# Mutating a nanobody against a DUF2642 domain-containing protein

Target, a DUF2642 domain-containing protein from a Verrucomicrobiota bacterium: MRGYKRFAINALIWCVRLDLNQHACSMIEDIKRLVKSNPFKSFSIHLASGEVVVTSADTISISPKGDRINVFTSDGNFHLINAVQITELEVA

Starting nanobody, numbered sequentially along the chain: QVQLQESGGGLVQAGGSLRLSCAASGYSVSNLYMGWYRQAPGKEREFVAAILTSGSTRYADSVKGRFTISRDNAKNTVYLQMNSLKPEDTAVYYCAAFDPYYDGLRYWGQGTQVTVSS

Modelled complex:
Amino acid sequence: MRGYKRFAINALIWCVRLDLNQHACSMIEDIKRLVKSNPFKSFSIHLASGEVVVTSADTISISPKGDRINVFTSDGNFHLINAVQITELEVA
Amino acid sequence: QVQLQESGGGLVQAGGSLRLSCAASGYSVSNLYMGWYRQAPGKEREFVAAILTSGSTRYADSVKGRFTISRDNAKNTVYLQMNSLKPEDTAVYYCAAFDPYYDGLRYWGQGTQVTVSS
């Protein structure tokens, strides 16, 4: 089960301040780690509506509030994703 | 509020070149995803090219090798250099800006006509 491992204390405090559930907070923290990975590894964000593929670190951003994710995909579409809607992260 | 003004469209013969400009105001283009999209009559608007905040570029397959997107931060302007133009490139070209931080806020210019004659 990806992204559900133990939280750091600082990450847990952050989630409480944003009123995020544990699942959404874990997803955001896992995305932060994936975006910072070197070398970057493509990953998929799974939603009930389908998947959004992230192919580089410069096509994804996390909102200042920390509860939403913006992804620009290769077909020219801009996807707004609420963290609570993410069902799974899949690393290629 | 971002305002976008396209220029540089016109009539050109096949094989020719044009450079489109998109002057932005109200926000720095270096903090936005900037893109060009086009719409031919009776067709959906399609992606042409984008330049990301990092400076990385993306292109639709139909224009790779012929079109180049670039950014001049000092002039707050984005360009689309279109070379080896074909009749199928005929469309209204739109400049677009997307704010990656604020809920996908999207801004569009009015469009500029590009017509490529054979």
């Amino acid at each position: 089960m990806r992204g559900y491992k133990r939280f750091a204390i600082n990450a847990l405090i952050w989630c409480v301040r944003l009123d995020l559930n544990q699942h959404a907070c874990s997803m955001i923290e896992d995305i932060k780690r994936l975006v910072k990975s070197n070398p970057f590894k493509s990953f998929s964000i799974h939603l009930a509506s389908g998947e959004v593929v992230v192919t580089s670190a410069d096509t994804i951003s996390i909102s200042p509030k920390g509860d939403r994710i913006n992804v620009f995909t290769s077909d020219g579409n801009f996807h707004l994703i609420n963290a609570v809607q993410i069902t799974e992260l899949e690393v290629a | 509020q971002v305002q976008l003004q396209e220029s540089g469209g016109g009539l050109v013969q096949a094989g020719g070149s044009l450079r489109l400009s998109c002057a932005a105001s109200g926000y720095s283009v270096s903090n936005l995803y900037m893109g060009w999209y086009r719409q031919a009559p009776g067709k959906e608007r399609e992606f042409v090219a984008a330049i990301l905040t990092s400076g990385s570029t993306r292109y639709a397959d139909s224009v790779k090798g012929r079109f180049t997107i670039s950014r001049d931060n000092a002039k707050n302007t984005v360009y689309l250099q279109m070379n080896s133009l074909k009749p199928e490139d005929t469309a209204v070209y739109y400049c677009a800006a997307f704010d990656p931080y604020y809920d996908g806020l999207r801004y569009w210019g009015q469009g500029t006509q590009v017509t490529v004659s054979s």

All structures and outcomes here are predictions from a structural model, and none has been checked by measurement.

## Y33M and Y102R

What happens when the nanobody trades tyrosines in CDR1 and CDR3 for methionine and arginine?

Result: The pair is predicted to be tolerated, with no real change, and the starting design remains the current lead. Y33 hydrogen-bonds to the backbone of target D58 and packs against target F72 and F78; methionine keeps only F78. R102 gives up the tyrosine's contact with target P64. The lost contacts appear dispensable in this combination.

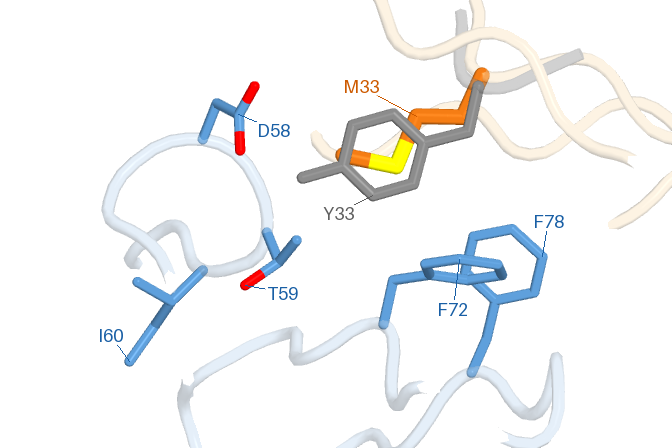
Y33M near target D58, F72 and F78, with the old side chain gray, the new one orange and target residues blue. These views use one predicted model apiece and draw its polar contacts as dashes; some don't hold up in repeat predictions, and the text doesn't count them.

## S54G and D103L

How does the nanobody respond to glycine in CDR2 and leucine in CDR3?

Result: This mutant is predicted to be damaging, and the model cannot place it reliably. In the current lead, S54 hydrogen-bonds to target D58, and D103 forms a salt bridge with target R68. Glycine has no hydroxyl and leucine no charge, so either loss could be responsible.

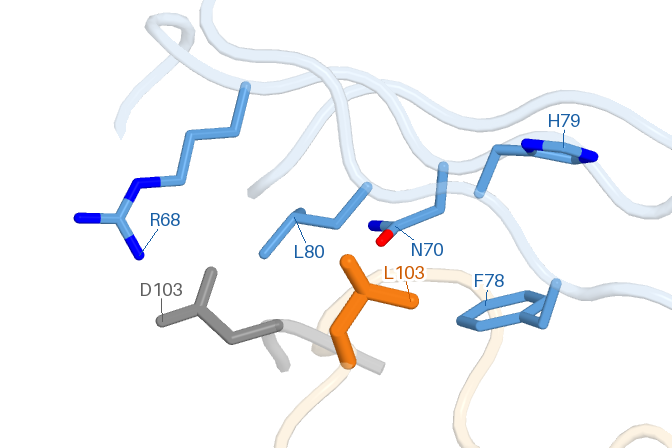
D103L, overlaid on the earlier pose, near target R68, N70 and F78.

## Y33A and A50N

Suppose CDR1 position 33 shrinks while CDR2 position 50 turns polar. What follows?

Result: The change is predicted to be severely damaging, leaving no dependable pose. Both original residues lie against target F72. Alanine at 33 probably leaves that ring less covered, while asparagine at 50 would press an amide against a hydrophobic surface.

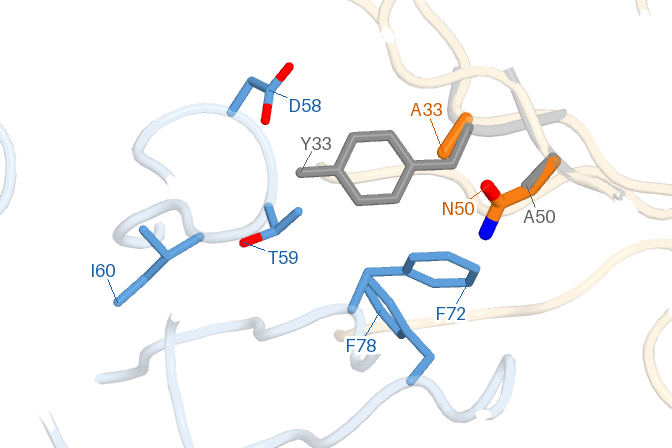
Y33A and A50N, overlaid on the earlier pose, beside target F72 and F78.

## P100V and R106M

What do valine and methionine make of these CDR3 positions?

Result: Together they are predicted to be damaging. The backbone of P100 hydrogen-bonds to target S61 and N70, whereas V100 only packs against N70. M106 rests on target F78 without the arginine's hydrogen bond to its backbone. The new packing may be too little to repay the lost bonds.

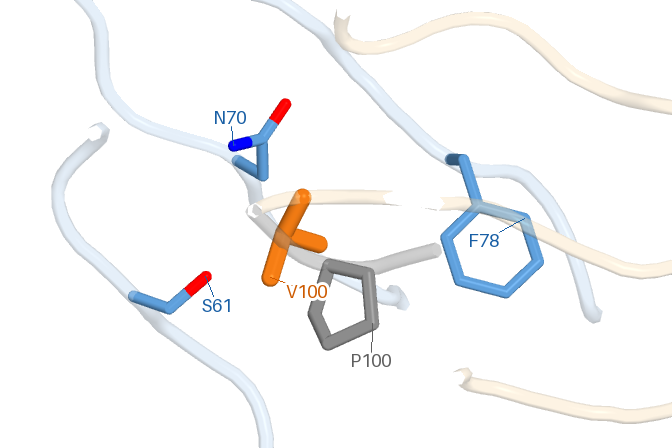
P100V with target S61, N70 and F78.

## A50L and L52F

How do larger hydrophobic side chains fare in CDR2?

Result: They are predicted to be tolerated, about level with the current lead, which stays. Both positions keep target F72; L50 also reaches target F78, and F52 adds target T59. Meanwhile, nanobody Y33 loses F72 and nanobody F47 loses target D75. The extra bulk seems to redistribute the packing without improving it.

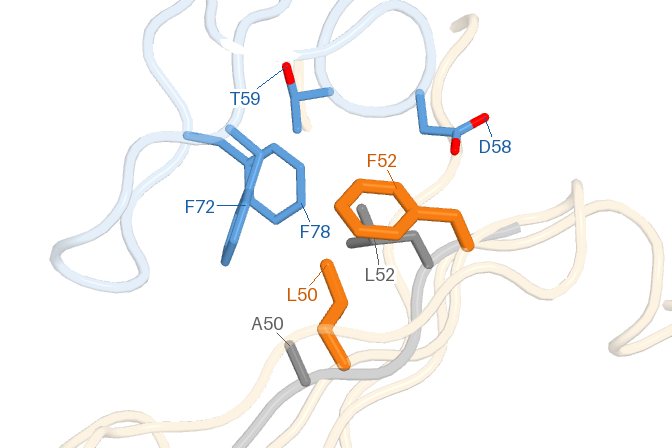
A50L and L52F among target D58, T59, F72 and F78.

## Y33N and R106A

What comes of shortening side chains in both CDR1 and CDR3?

Result: The mutant is predicted to be damaging, and its placement is uncertain. Asparagine is probably too short and polar to cover target F72 and F78 as Y33 does. Alanine cannot make the side-chain hydrogen bond from R106 to the F78 backbone. Their separate effects are unknown.

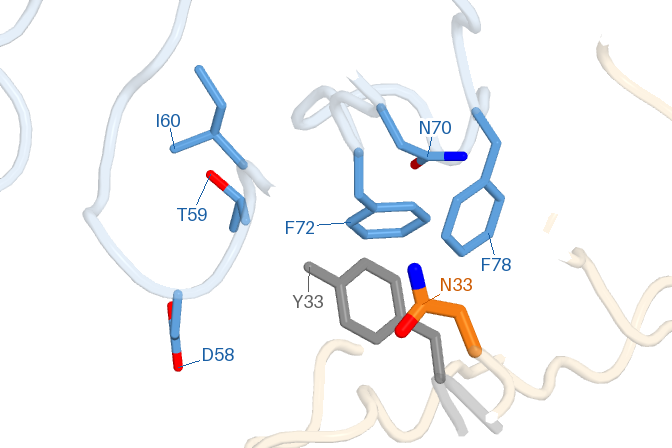
Y33N near target D58, F72 and F78.

## L52K and S54Y

How do lysine and tyrosine suit the part of CDR2 facing target D58?

Result: This combination is predicted to be highly damaging, with no trustworthy pose. Lysine might seem a natural partner for aspartate, but L52 also packs against target F72, where a charge is likely unwelcome. Tyrosine may be too long to reproduce the close hydrogen bond from S54 to D58.

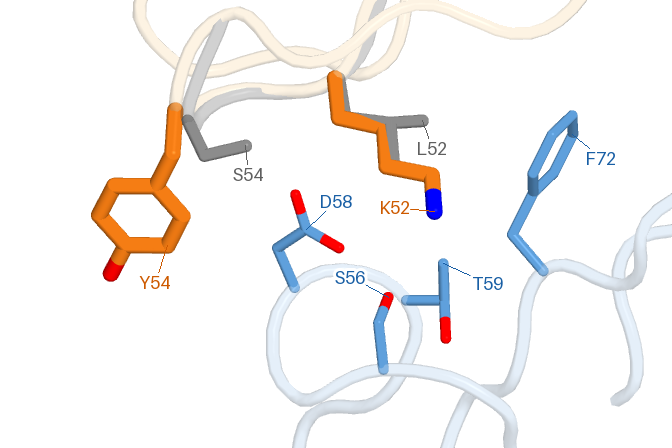
L52K and S54Y, overlaid on the earlier pose, near target D58, T59 and F72.

## Y33Q and S54R

What if CDR1 and CDR2 each receive a long polar side chain?

Result: The pair is predicted to be damaging. Q33 hydrogen-bonds to target N70 and keeps target F78, but loses F72. R54 bonds to the backbone of target A57 and I60 in place of the serine's partner, D58. The pose shifts, and nanobody P100 loses its backbone bond to target S61. The new bonds may come at the expense of the original fit.

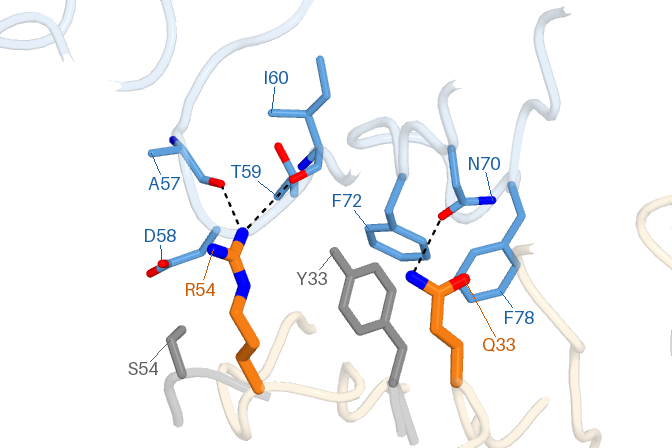
Y33Q and S54R among target A57, D58, I60, N70 and F78.

## L52T and G104V

What is the effect of β-branched residues in CDR2 and CDR3?

Result: They are predicted to be very damaging, and no convincing pose emerges. Threonine offers target F72 less hydrophobic surface than L52 does. G104 only grazes target N70 and F78, but valine could crowd that spot or restrict a backbone shape that glycine permits.

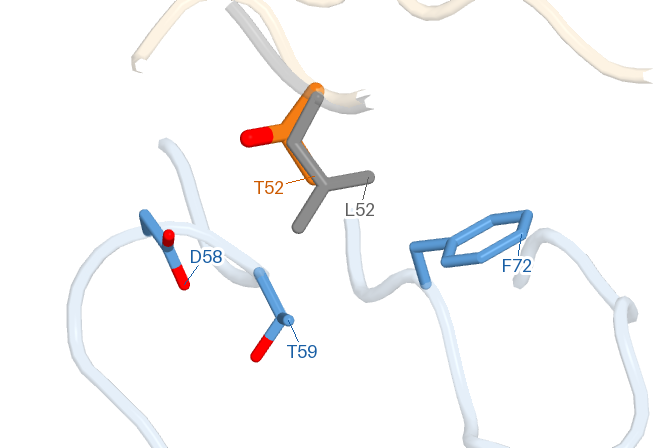
L52T, overlaid on the earlier pose, beside target D58, T59 and F72.

## Y33N, S56Y and P100V

How does a mutation in each CDR play out?

Result: The triple mutant is predicted to be severely damaging and cannot be positioned with confidence. In the current lead, nanobody Y33 and S56 hydrogen-bond to target D58, and the P100 backbone bonds to target S61 and N70. Y33N and P100V have each appeared in a damaging pair, so little can be concluded about S56Y.

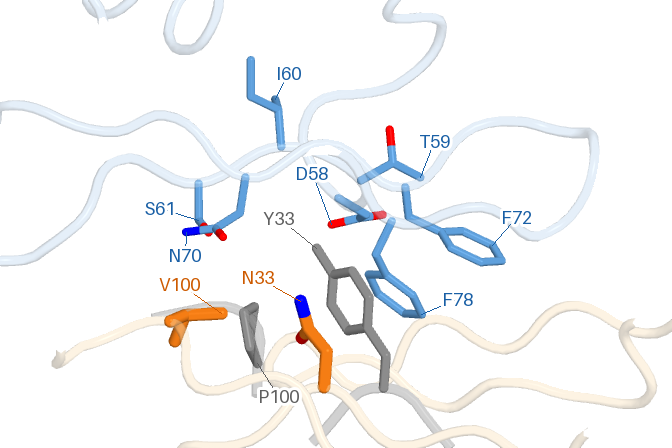
Y33N and P100V near target D58, S61, N70 and F78.

## Y33H and R58W

What happens with histidine in CDR1 and tryptophan in CDR2?

Result: This pair is predicted to be advantageous and becomes the current lead. Nanobody R58 makes a salt bridge with target D58 and a hydrogen bond to target S56. Tryptophan exchanges these for packing against target T59, F72 and S74, while H33 keeps only target F78. A broad ring beside F72 may be worth more than the charge pair, though histidine could share the credit.

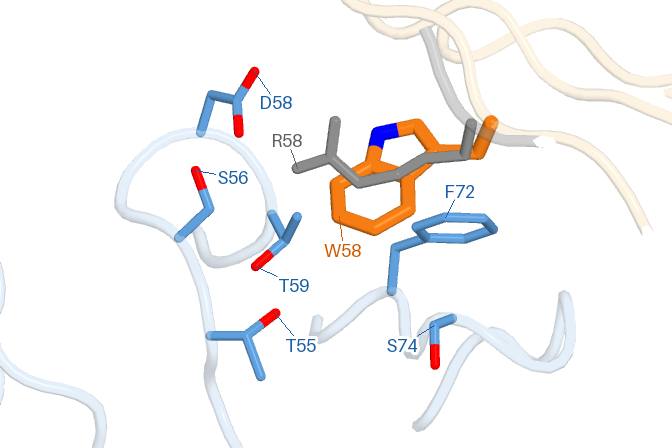
R58W among target S56, D58, T59, F72 and S74.

## T53V and L105S

What about a CDR2 and a CDR3 position that make no steady contact with the target?

Result: The mutations are predicted to be advantageous, and both join the current lead. Neither new side chain holds a steady contact either. Elsewhere, nanobody F98 gains packing on target N70, and nanobody D103 loses its salt bridge with target R68. The contacts do not explain the gain; an effect on loop shape is possible.

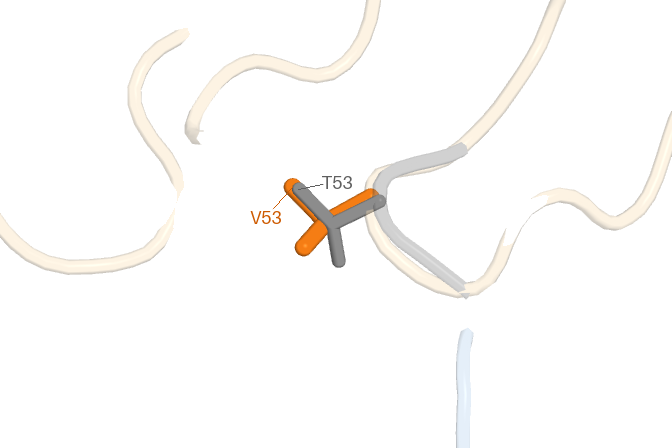
T53V, with no target residue close enough to be drawn.

## L32A, P100H and R106A

How do alanines in CDR1 and CDR3 combine with histidine at CDR3 position 100?

Result: The combination is predicted to be strongly advantageous, and all three mutations pass into the current lead. H100 retains the proline's backbone hydrogen bonds to target S61 and N70, and adds packing on target I60 and S61. Position 32 has no steady contact before or after, and A106 lets go of target F78.

Neighbors adjust too: nanobody H33 moves from F78 to target F72, F98 gains F72 as F47 loses it, and W58 reaches target T73. Histidine's added packing is a plausible cause, but it is not isolated here.

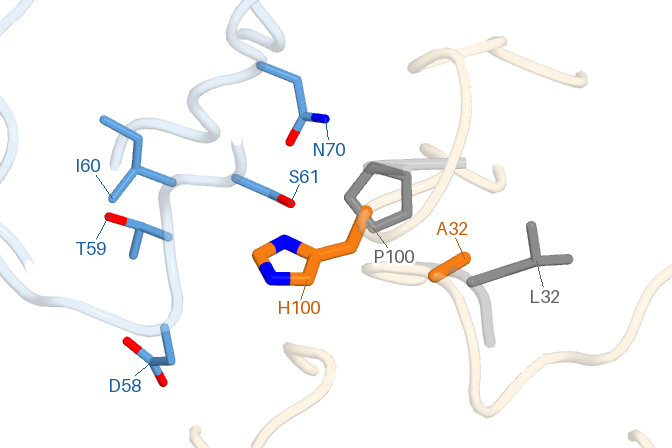
P100H and L32A, with target I60, S61 and N70.

## S54Y and G104I

What follows when small residues in CDR2 and CDR3 become bulky?

Result: The mutant is predicted to be highly damaging, with no reliable pose. Tyrosine replaces the serine that hydrogen-bonds to target D58, and isoleucine enters where G104 skims target N70, F78 and L80. As in the earlier mutants that enlarge these positions, crowding is a reasonable suspicion.

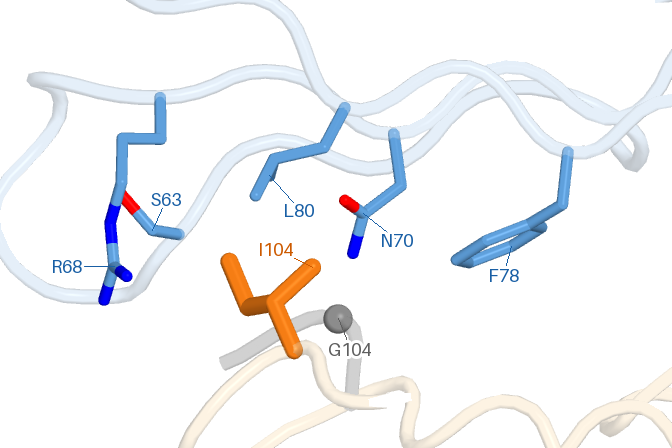
G104I near target N70, F78 and L80.

## D99Y and Y102F

How do these aromatic replacements sit in CDR3?

Result: They are predicted to be very damaging. D99 lightly brushes target N70 and F78, and Y99 merely brushes F78. Position 102 leaves the edge of target S63 and P64 to pack on N70. Nanobody H100 loses target I60, although H33 gains a bond to the target D58 backbone. CDR3 may be rearranging unfavorably, but these modest changes hardly explain so large a drop.

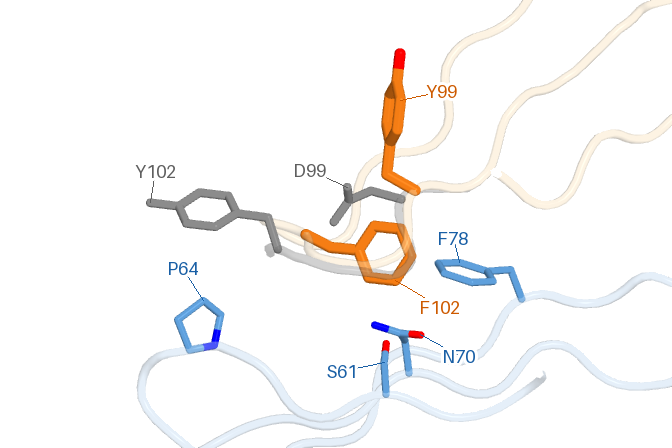
D99Y and Y102F with target S61, P64, N70 and F78.

## W58K and H100P

What if CDR2 position 58 is positively charged again and CDR3 regains its proline?

Result: This is predicted to be severely damaging. K58 makes only glancing contact with target T59 and F72, where tryptophan packs across T59, F72, T73 and S74. P100 keeps the backbone bonds to target S61 and N70 but loses histidine's packing on I60 and S61. Nanobody S56 regains a hydrogen bond to target D58, which apparently cannot make up for the missing rings.

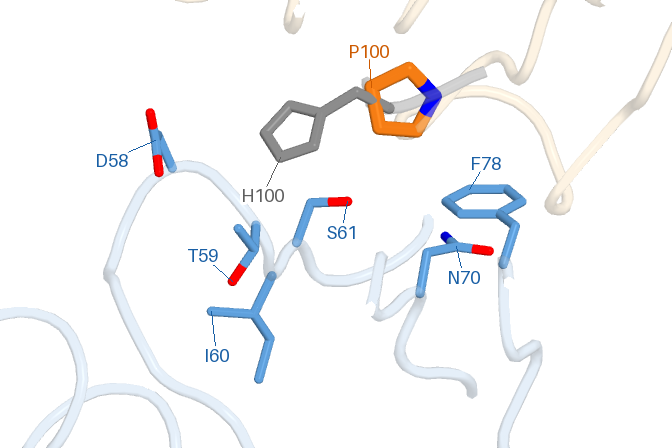
H100P near target I60, S61 and N70.

## W58Q and H100S

How do neutral polar residues fare at the same CDR2 and CDR3 positions?

Result: They are predicted to be damaging. Q58 holds only target F72 out of the tryptophan's patch. S100 preserves the backbone bonds to target S61 and N70 without histidine's packing. Since those bonds survive in both this mutant and the previous one, side-chain packing at 58, 100 or both probably sets the current lead apart.

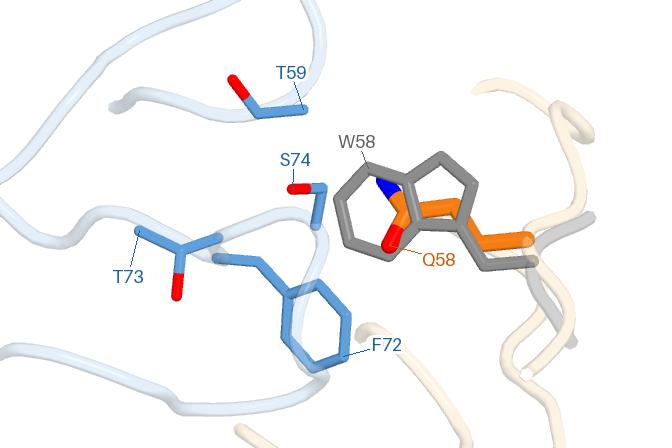
W58Q beside target T59, F72, T73 and S74.

## Y101L, Y102F and S105Q

What happens when CDR3 changes at the fringe of the interface?

Result: The trio is predicted to be highly damaging. L101 grazes target S61 and P64 much as tyrosine does, and Q105 grazes target F78 as serine does. F102 loses only a faint touch on target S63 and P64. These contacts leave the size of the effect unexplained.

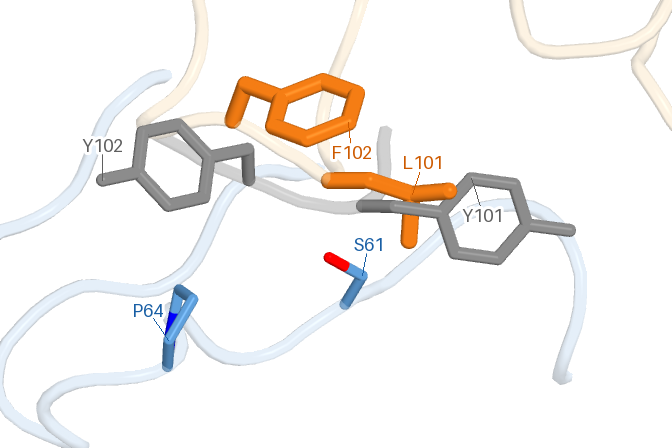
Y101L and Y102F near target S61 and P64.

## The final design and what the target wants

The best design overall carries L32A, Y33H, T53V, R58W, P100H, L105S and R106A. It is predicted to be far better than the start, with a confidently modelled interface.

Final nanobody: QVQLQESGGGLVQAGGSLRLSCAASGYSVSNAHMGWYRQAPGKEREFVAAILVSGSTWYADSVKGRFTISRDNAKNTVYLQMNSLKPEDTAVYYCAAFDHYYDGSAYWGQGTQVTVSS

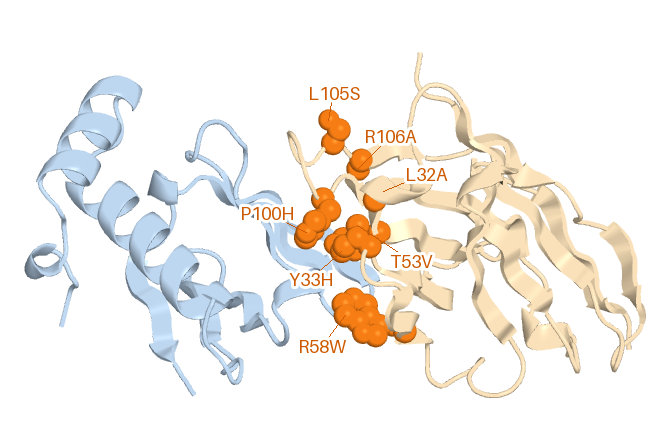
The final complex, with the target pale blue, the nanobody pale orange and side chains that differ from the start as orange spheres.

The predictions favor hydrophobic and aromatic cover for target F72, supplied by nanobody H33, A50, L52, W58 and F98, with F98 also meeting target F78. Larger hydrophobic residues at 50 and 52 are tolerated together. Tryptophan at 58 extends the packing over target T59, T73 and S74, while histidine at 100 combines packing on target I60 and S61 with backbone bonds to S61 and N70. Because every mutant changes several residues, individual preferences remain inferences.

Around this core, the predictions favor a small hydroxyl side chain at nanobody position 54 for target D58, and glycine at 104. Framework Y37 and F47, never varied, meet the target's D75–G76 loop. Nanobody D103 ends with a backbone hydrogen bond to target R68, and neither starting salt bridge appears essential.

The predictions argue against alanine or amides at nanobody position 33, polar residues at 50 and 52, bulk at 54 or 104, and giving up the rings at 58 and 100 together. They also favor leaving D99, Y101 and Y102 alone: although these hardly touch the target, both mutants that alter them in the final design are predicted to be highly damaging.